Biochemist: The target is the UPF0310 protein SAMN05428967_3184 from Pseudomonadota.

Target sequence: MTRHWIAVASADHVRRGIRGGFMQVCHGKIAPLNRIKAGDHVAYYSPTEILGNKDELQSFTAIGTVKAGDPHIFDMGNGFVPSRRDVDWDEAHAASIRPLLDKLQFTAGRPNWGAQLRFGLLQISAGDFALIEVAMKNKTAP

Starting minibinder: NRDERRARELIREHRERLGRLYKMSVEEAAQNIKEAGLPDTPATRRKRLLQSLIGYLNEWFIENGIAPEDRRILKDYIRKLFQ

Predicted structure:
């Protein structure tokens, strides 16, 4: 049975991942990537456009399926050697989380819903993922 | 020294954003300690905070096009503060 995940990164980070066909989570750590298996579904949530900005983008910014292969390192210099997984990213548009907050199982009834999204990688239900997918691929989505 | 002076310039130039990264690092470290079941001690807090801050800095450098030499300078300076 495949799993469904939310990964967290700025929209700018996500765009690099889309161009490169990869995902990184939790500052490039490998252990979270080992929880994800080939064929699992992933959506990126971006709280901001750029890391450390004050903007409130608060949107899902990518959605896709994890490809076969093990996590692999990528040397970005100066001791930063993040681990990556290859992902087949779908054509989709950004969708704000706000209209979904009372519909998603993992956020409904939770005033501090954002706390779960600070960890960098969160497993969610297939139902929640389907709602996110509809929002990101439907012309009527916000 | 020259590197320390440069690191302080970088911190001053990016004070607000680096301040937000620091706050994010404090919150992440506290959450990581709690979820890992680690003892919440000054040593554990210091170690996890440094790890989180370096992690955020590495990503921030990429997103903001920080020059490679400046990345090394700032990370070295931060690590020294935690020693």
């Amino acid at each position: 049975m495949t799993r469904h995940w939310i990964a967290v990164a700025s929209a700018d980070h996500v765009r690099r991942g889309i161009r490169g066909g990869f995902m990184q989570v939790c500052h490039g750590k490998i252990a979270p990537l080992n929880r994800i298996k080939a064929g699992d579904h992933v959506a990126y949530y971006s709280p901001t456009e750029i890391l450390g900005n004050k903007d409130e983008l608060q949107s899902f910014t990518a959605i896709g399926t994890v490809k076969a292969g093990d996590p692999h390192i990528f040397d970005m210099g100066n001791g930063f050697v993040p681990s990556r997984r290859d992902v087949d990213w779908d054509e989709a548009h950004a969708a704000s989380i706000r209209p979904l907050l009372d519909k998603l199982q993992f956020t409904a009834g939770r005033p501090n819903w954002g706390a779960q999204l600070r960890f960098g990688l969160l497993q969610i239900s297939a139902g929640d993922f389907a709602l996110i997918e509809v929002a990101m691929k439907n012309k009527t989505a916000p | 020294n020259r590197d320390e002076r440069r690191a302080r310039e970088l911190i001053r130039e990016h004070r607000e954003r680096l301040g937000r990264l620091y706050k994010m690092s404090v919150e992440e470290a506290a959450q990581n300690i709690k979820e890992a079941g680690l003892p919440d001690t000054p040593a554990t807090r210091r170690k996890r905070l440094l790890q989180s801050l370096i992690g955020y800095l590495n990503e921030w450098f990429i997103e903001n096009g920080i020059a490679p030499e400046d990345r090394r300078i700032l990370k070295d300076y931060i690590r020294k503060l935690f020693q």

Structural biologist: All the structures and binding effects here are computed, and none has been checked by experiment.

Biochemist: The first step swaps Y to R at position 56, in the binder's second helix. The tyrosine rests against target H27 and L51. What happens?

Structural biologist: Computed binding goes down sharply, and no reliable pose emerges. A flexible, charged chain is probably a poor substitute for a ring against these residues.

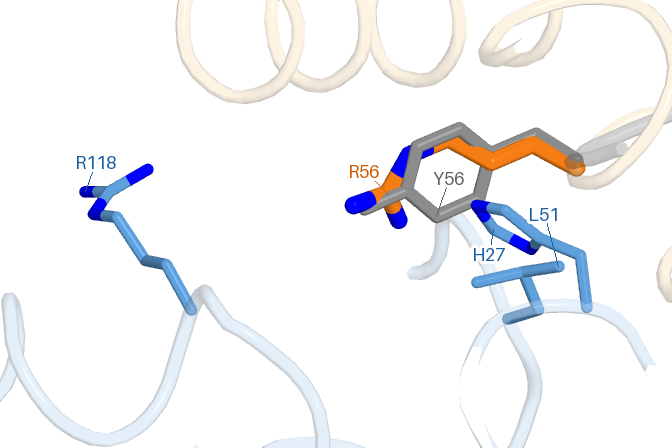
Y to R at position 56 is overlaid on the earlier pose, with the old side chain gray, the new one orange, and target H27, L51 and R118 blue. In every panel, a dashed line is a polar contact in that particular model; the text counts only contacts that most of the models share.

Biochemist: What about Y to E at position 56, beside the same target residues?

Structural biologist: That also ranks far worse, with no dependable placement. Since both charges fare badly, I infer that the spot favors nonpolar bulk. The starting design remains the template, the best version so far and the basis for the next swap.

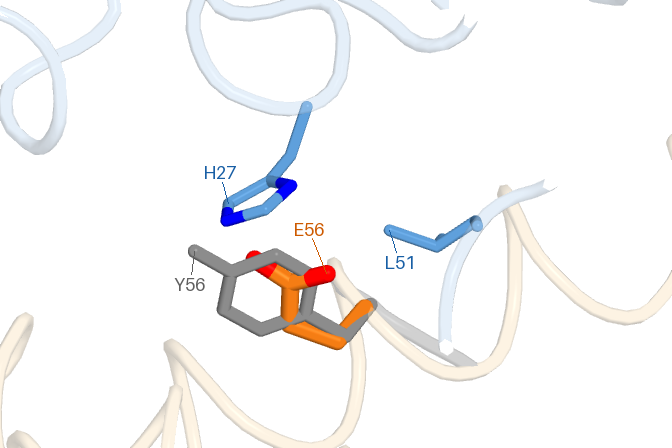
Y to E at position 56 is overlaid on the earlier pose beside target H27 and L51.

Biochemist: Further along that helix, I62 lies against target R16, M76 and F80. How does I to E at position 62 fare?

Structural biologist: It is predicted to impair binding, and the pose becomes uncertain. Glutamate could in principle pair with R16, but its charge probably suits the greasy M76 and F80 poorly.

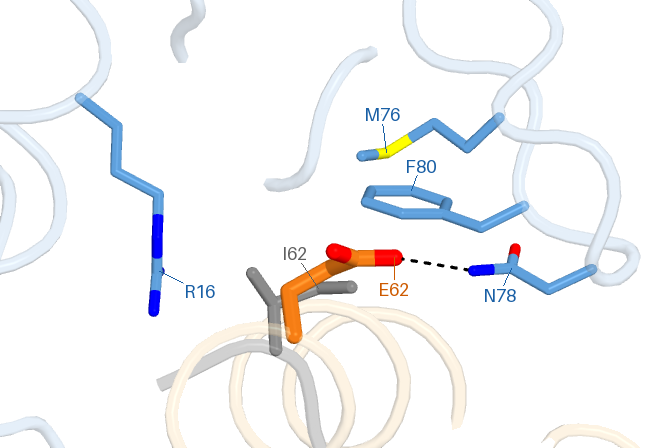
I to E at position 62 appears with target R16, M76, N78 and F80.

Biochemist: And N to S at position 64, where the asparagine only grazes target I50?

Structural biologist: Computed binding is essentially unchanged, so the template stays. Serine makes no lasting target contact. Among other shifts, binder E63 trades its contacts with target S10 and L51 for a salt bridge to R16, so gains and losses may cancel.

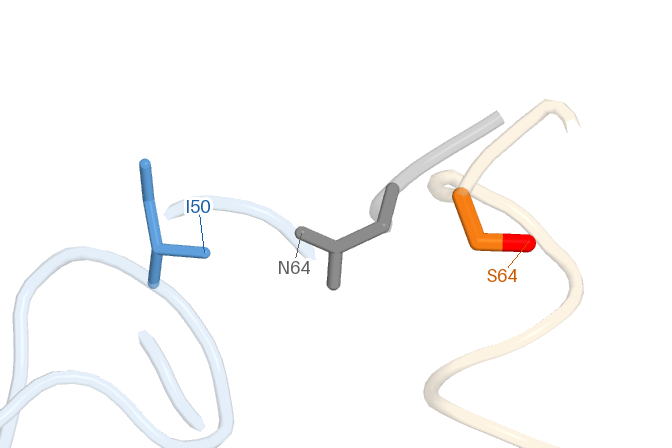
N to S at position 64 appears with target I50.

Biochemist: Back at the tyrosine against target H27 and L51, what does Y to F at position 56 do?

Structural biologist: Computed binding goes up substantially, and this becomes the template. Phenylalanine keeps those contacts and adds target F119, which binder E27 and E28 now touch too. Binder R71 reaches target N78, while binder E59 loses its hydrogen bond to the H27 backbone. Removing the hydroxyl probably lets the ring settle into a largely nonpolar patch.

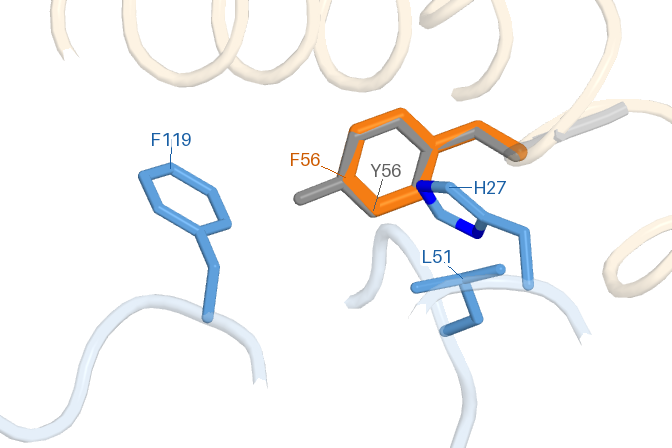
Y to F at position 56 appears with target H27, L51 and F119.

Biochemist: In the first helix, binder R20 hydrogen-bonds to the backbone of target G52 and lies against G52 and the similarly charged K54. What about R to Y at position 20?

Structural biologist: By the model, that variant is far less likely to bind, and it has no clear pose. Arginine's backbone hydrogen bond may be worth more than any repulsion from K54 costs.

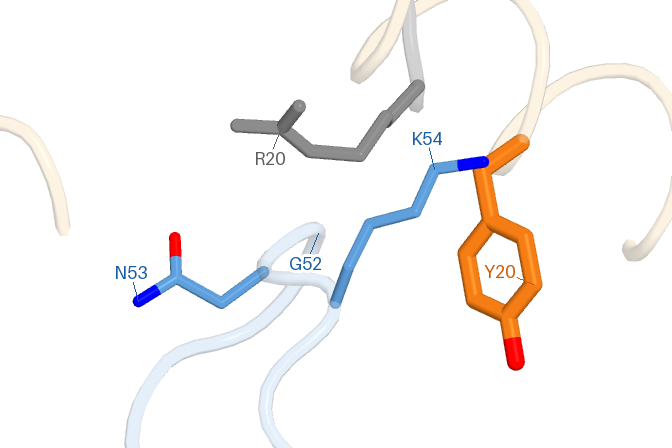
R to Y at position 20 appears with target G52, N53 and K54.

Biochemist: In the same helix, E28 hydrogen-bonds to target H27 and leans on both H27 and F119. What follows from E to Y at position 28?

Structural biologist: It ranks far worse and cannot be placed with confidence. Tyrosine may be too bulky here to reproduce the carboxylate's bond to the histidine.

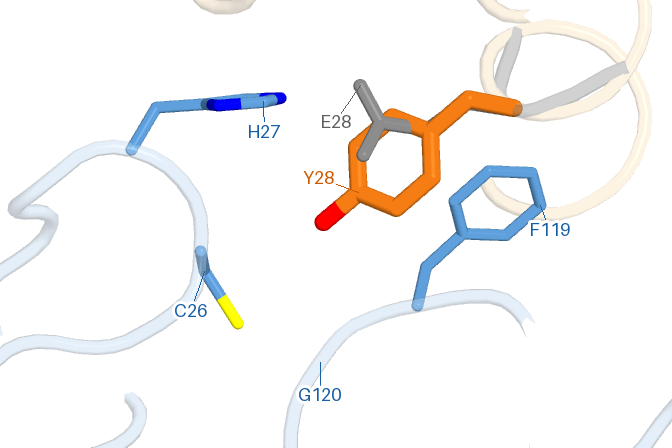
E to Y at position 28 is overlaid on the earlier pose beside target C26, H27, F119 and G120.

Biochemist: The next step is W to G at position 60, in the second helix. The tryptophan just brushes target L51.

Structural biologist: Computed binding goes down steeply, leaving no trustworthy pose. That light contact hardly explains it. Tryptophan may support the binder's own fold, and glycine tends to destabilize helices.

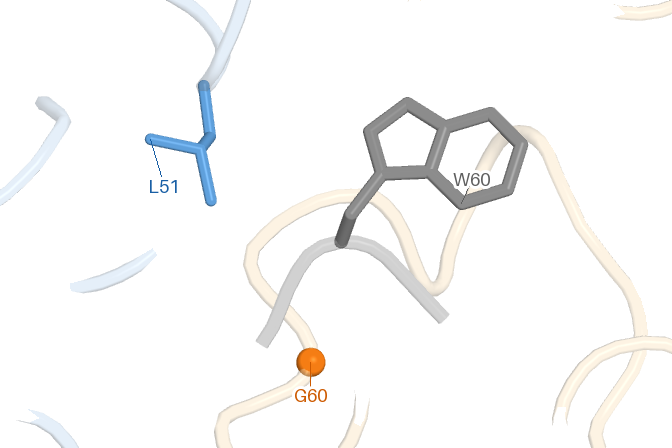
W to G at position 60 is overlaid on the earlier pose beside target L51.

Biochemist: What of I to Q at position 62, replacing the isoleucine that meets target R16, M76 and F80?

Structural biologist: The swap is predicted to impair binding severely. Glutamine retains only the M76 contact, suggesting that even an uncharged polar group fits this surface poorly.

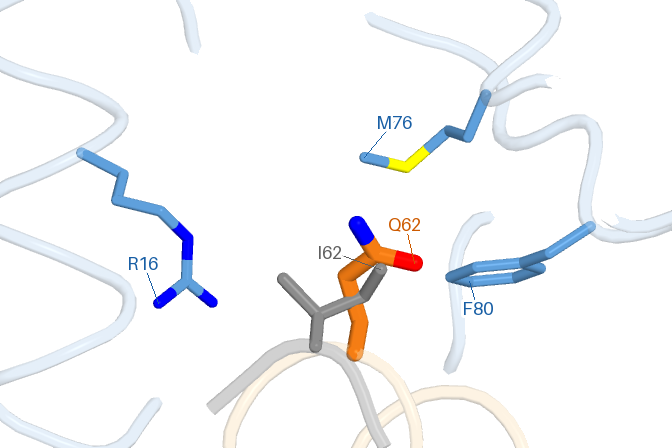
I to Q at position 62 appears with target R16, M76 and F80.

Biochemist: Early in the binder's third helix, P68 hydrogen-bonds through its backbone to target N78. How does P to L at position 68 do?

Structural biologist: It ranks far worse, with no convincing arrangement on the target. Proline's rigid ring may set up the start of this helix and hold the backbone toward N78.

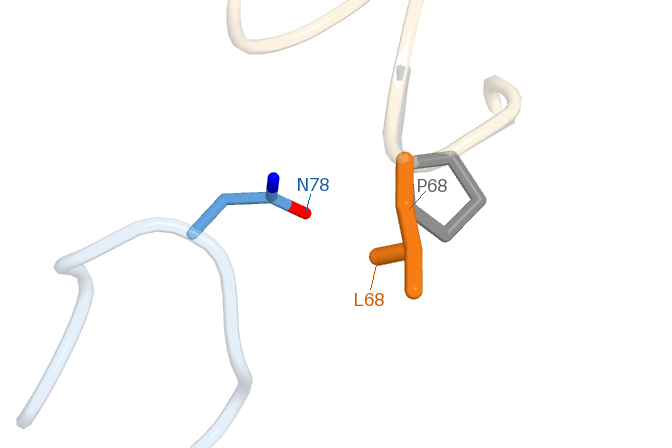
P to L at position 68 is overlaid on the earlier pose beside target N78.

Biochemist: And R to P at position 20, removing the arginine beside target G52 and K54?

Structural biologist: Binding becomes much less likely, by the model, and the pose is unresolved. Proline cannot donate a hydrogen bond to G52, and it may also distort the first helix.

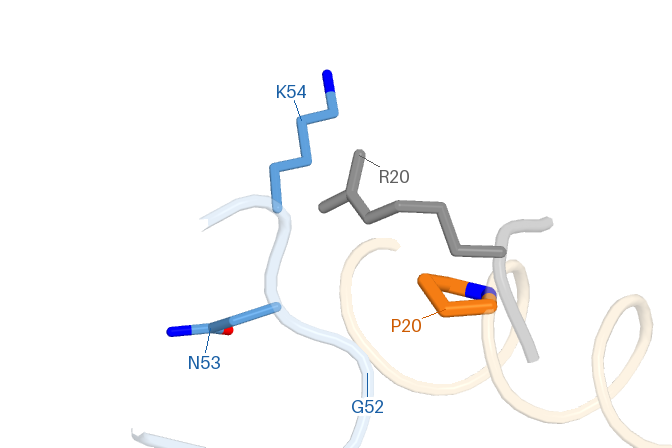
R to P at position 20 appears with target G52, N53 and K54.

Biochemist: Binder G65 sits in the loop after the second helix, with no consistent target contact. What about G to E at position 65?

Structural biologist: It is predicted to improve binding, so E65 joins F56 in the template. Glutamate has no stable partner on the target either, so contacts don't explain the gain. It might make the loop less floppy.

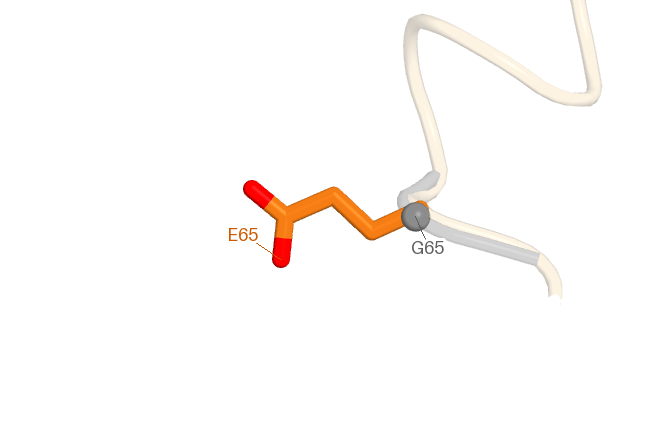
G to E at position 65 appears with no target residue near enough to draw.

Biochemist: Next is P to S at position 68, again replacing the proline whose backbone bonds to target N78.

Structural biologist: Computed binding goes down, although serine hydrogen-bonds to N78 and binder E59 regains its bond to the backbone of target H27. Together with the leucine result, this suggests that proline's shape matters beyond the contact itself.

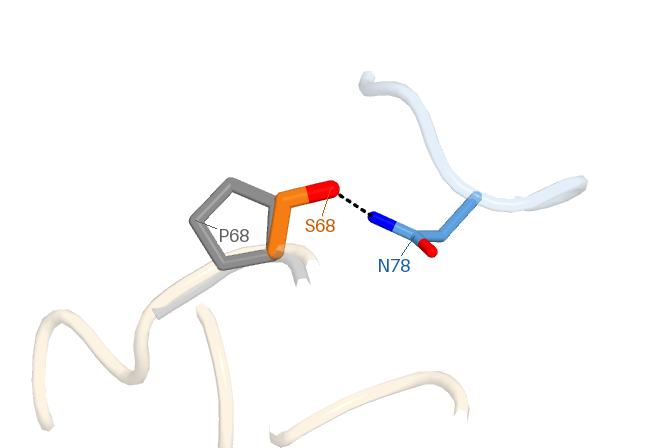
P to S at position 68 appears with target N78.

Biochemist: How about I to Y at position 62, putting a ring where isoleucine touches target R16, M76 and F80?

Structural biologist: That ranks far worse. Tyrosine still touches R16 and M76, but loses F80 and the hydrogen bond from its own backbone to R16. Across the interface, target F119 exchanges binder E27, E28 and F56 for Q31 and E35. The larger side chain may shift how the whole binder sits.

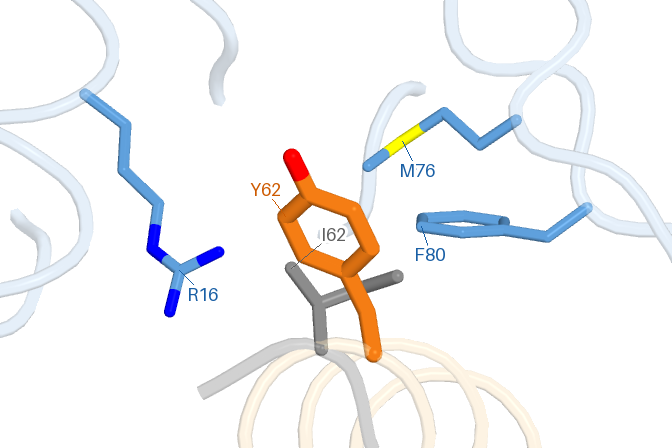
I to Y at position 62 appears with target R16, M76 and F80.

Biochemist: Binder R17, in the first helix, hydrogen-bonds to target N53. What does R to A at position 17 do?

Structural biologist: Computed binding goes up, and A17 enters the template. Alanine only skims target G52, and binder I62 loses touch with target F80, so the contacts offer no clear explanation. Perhaps a small, helix-favoring residue costs less than holding a long arginine in place.

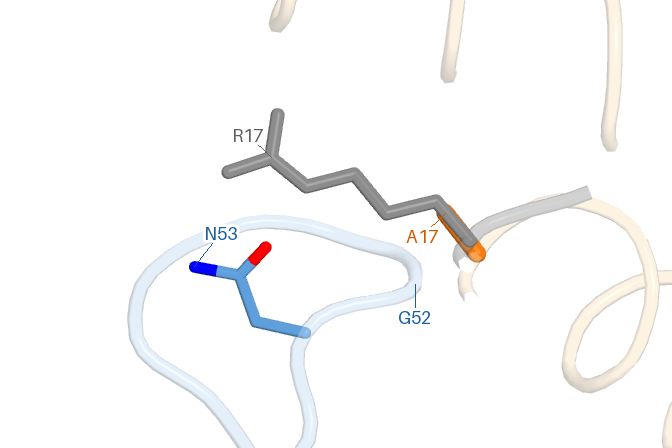
R to A at position 17 appears with target G52 and N53.

Biochemist: In that helix, E27 forms a salt bridge with target R118 and rests on F119. What about E to D at position 27?

Structural biologist: It ranks about the same, so the template keeps E27. Aspartate preserves both contacts, and binder I62 touches target F80 again. Either acid seems long enough to reach R118.

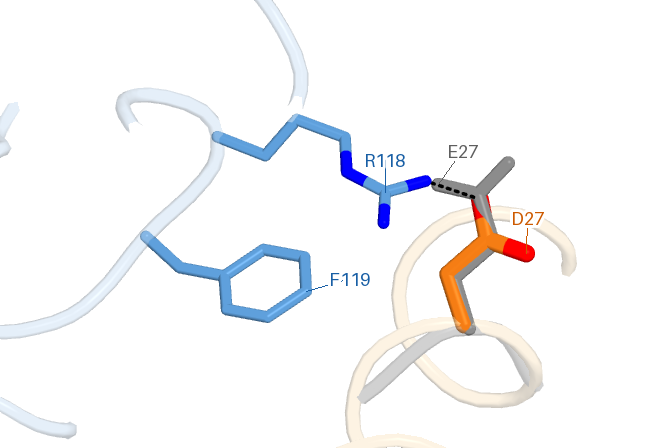
E to D at position 27 appears with target R118 and F119.

Biochemist: Which design is best overall?

Structural biologist: The one combining Y to F at position 56, G to E at position 65 and R to A at position 17. It ranks far better than the start, and its interface is predicted with confidence.

Its sequence is: NRDERRARELIREHREALGRLYKMSVEEAAQNIKEAGLPDTPATRRKRLLQSLIGFLNEWFIENEIAPEDRRILKDYIRKLFQ

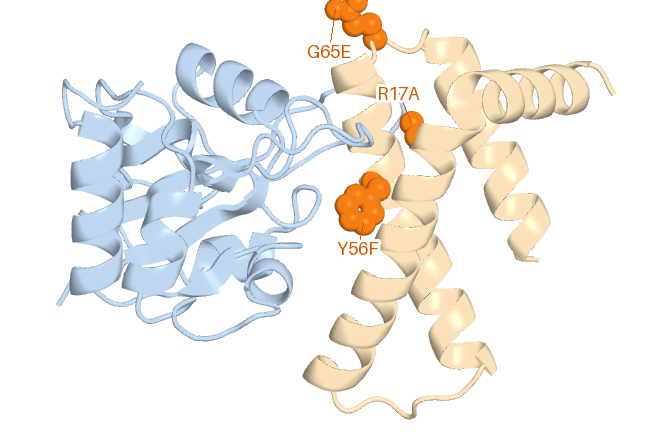
The final complex shows the target in pale blue and the binder in pale orange, with side chains that differ from the start as orange spheres.

Biochemist: So what does this target want from a binder?

Structural biologist: The predictions favor nonpolar packing around target L51 and F119, with phenylalanine at binder position 56 and L21, M24 and W60 alongside. At position 62, against target R16 and M76, they prefer isoleucine to the charged, polar and aromatic alternatives tried.

Around that packing, they favor binder R20 bonding to the backbone of target G52, binder E28 bonding to target H27, and either acid at position 27 facing target R118. Proline is preferred at 68, near target N78, while alanine at 17 and glutamate at 65 help with little or no direct contact.

They argue against a charge or a ring hydroxyl at 56, tyrosine at 20 or 28, and helix-disrupting residues such as proline at 20 or glycine at 60.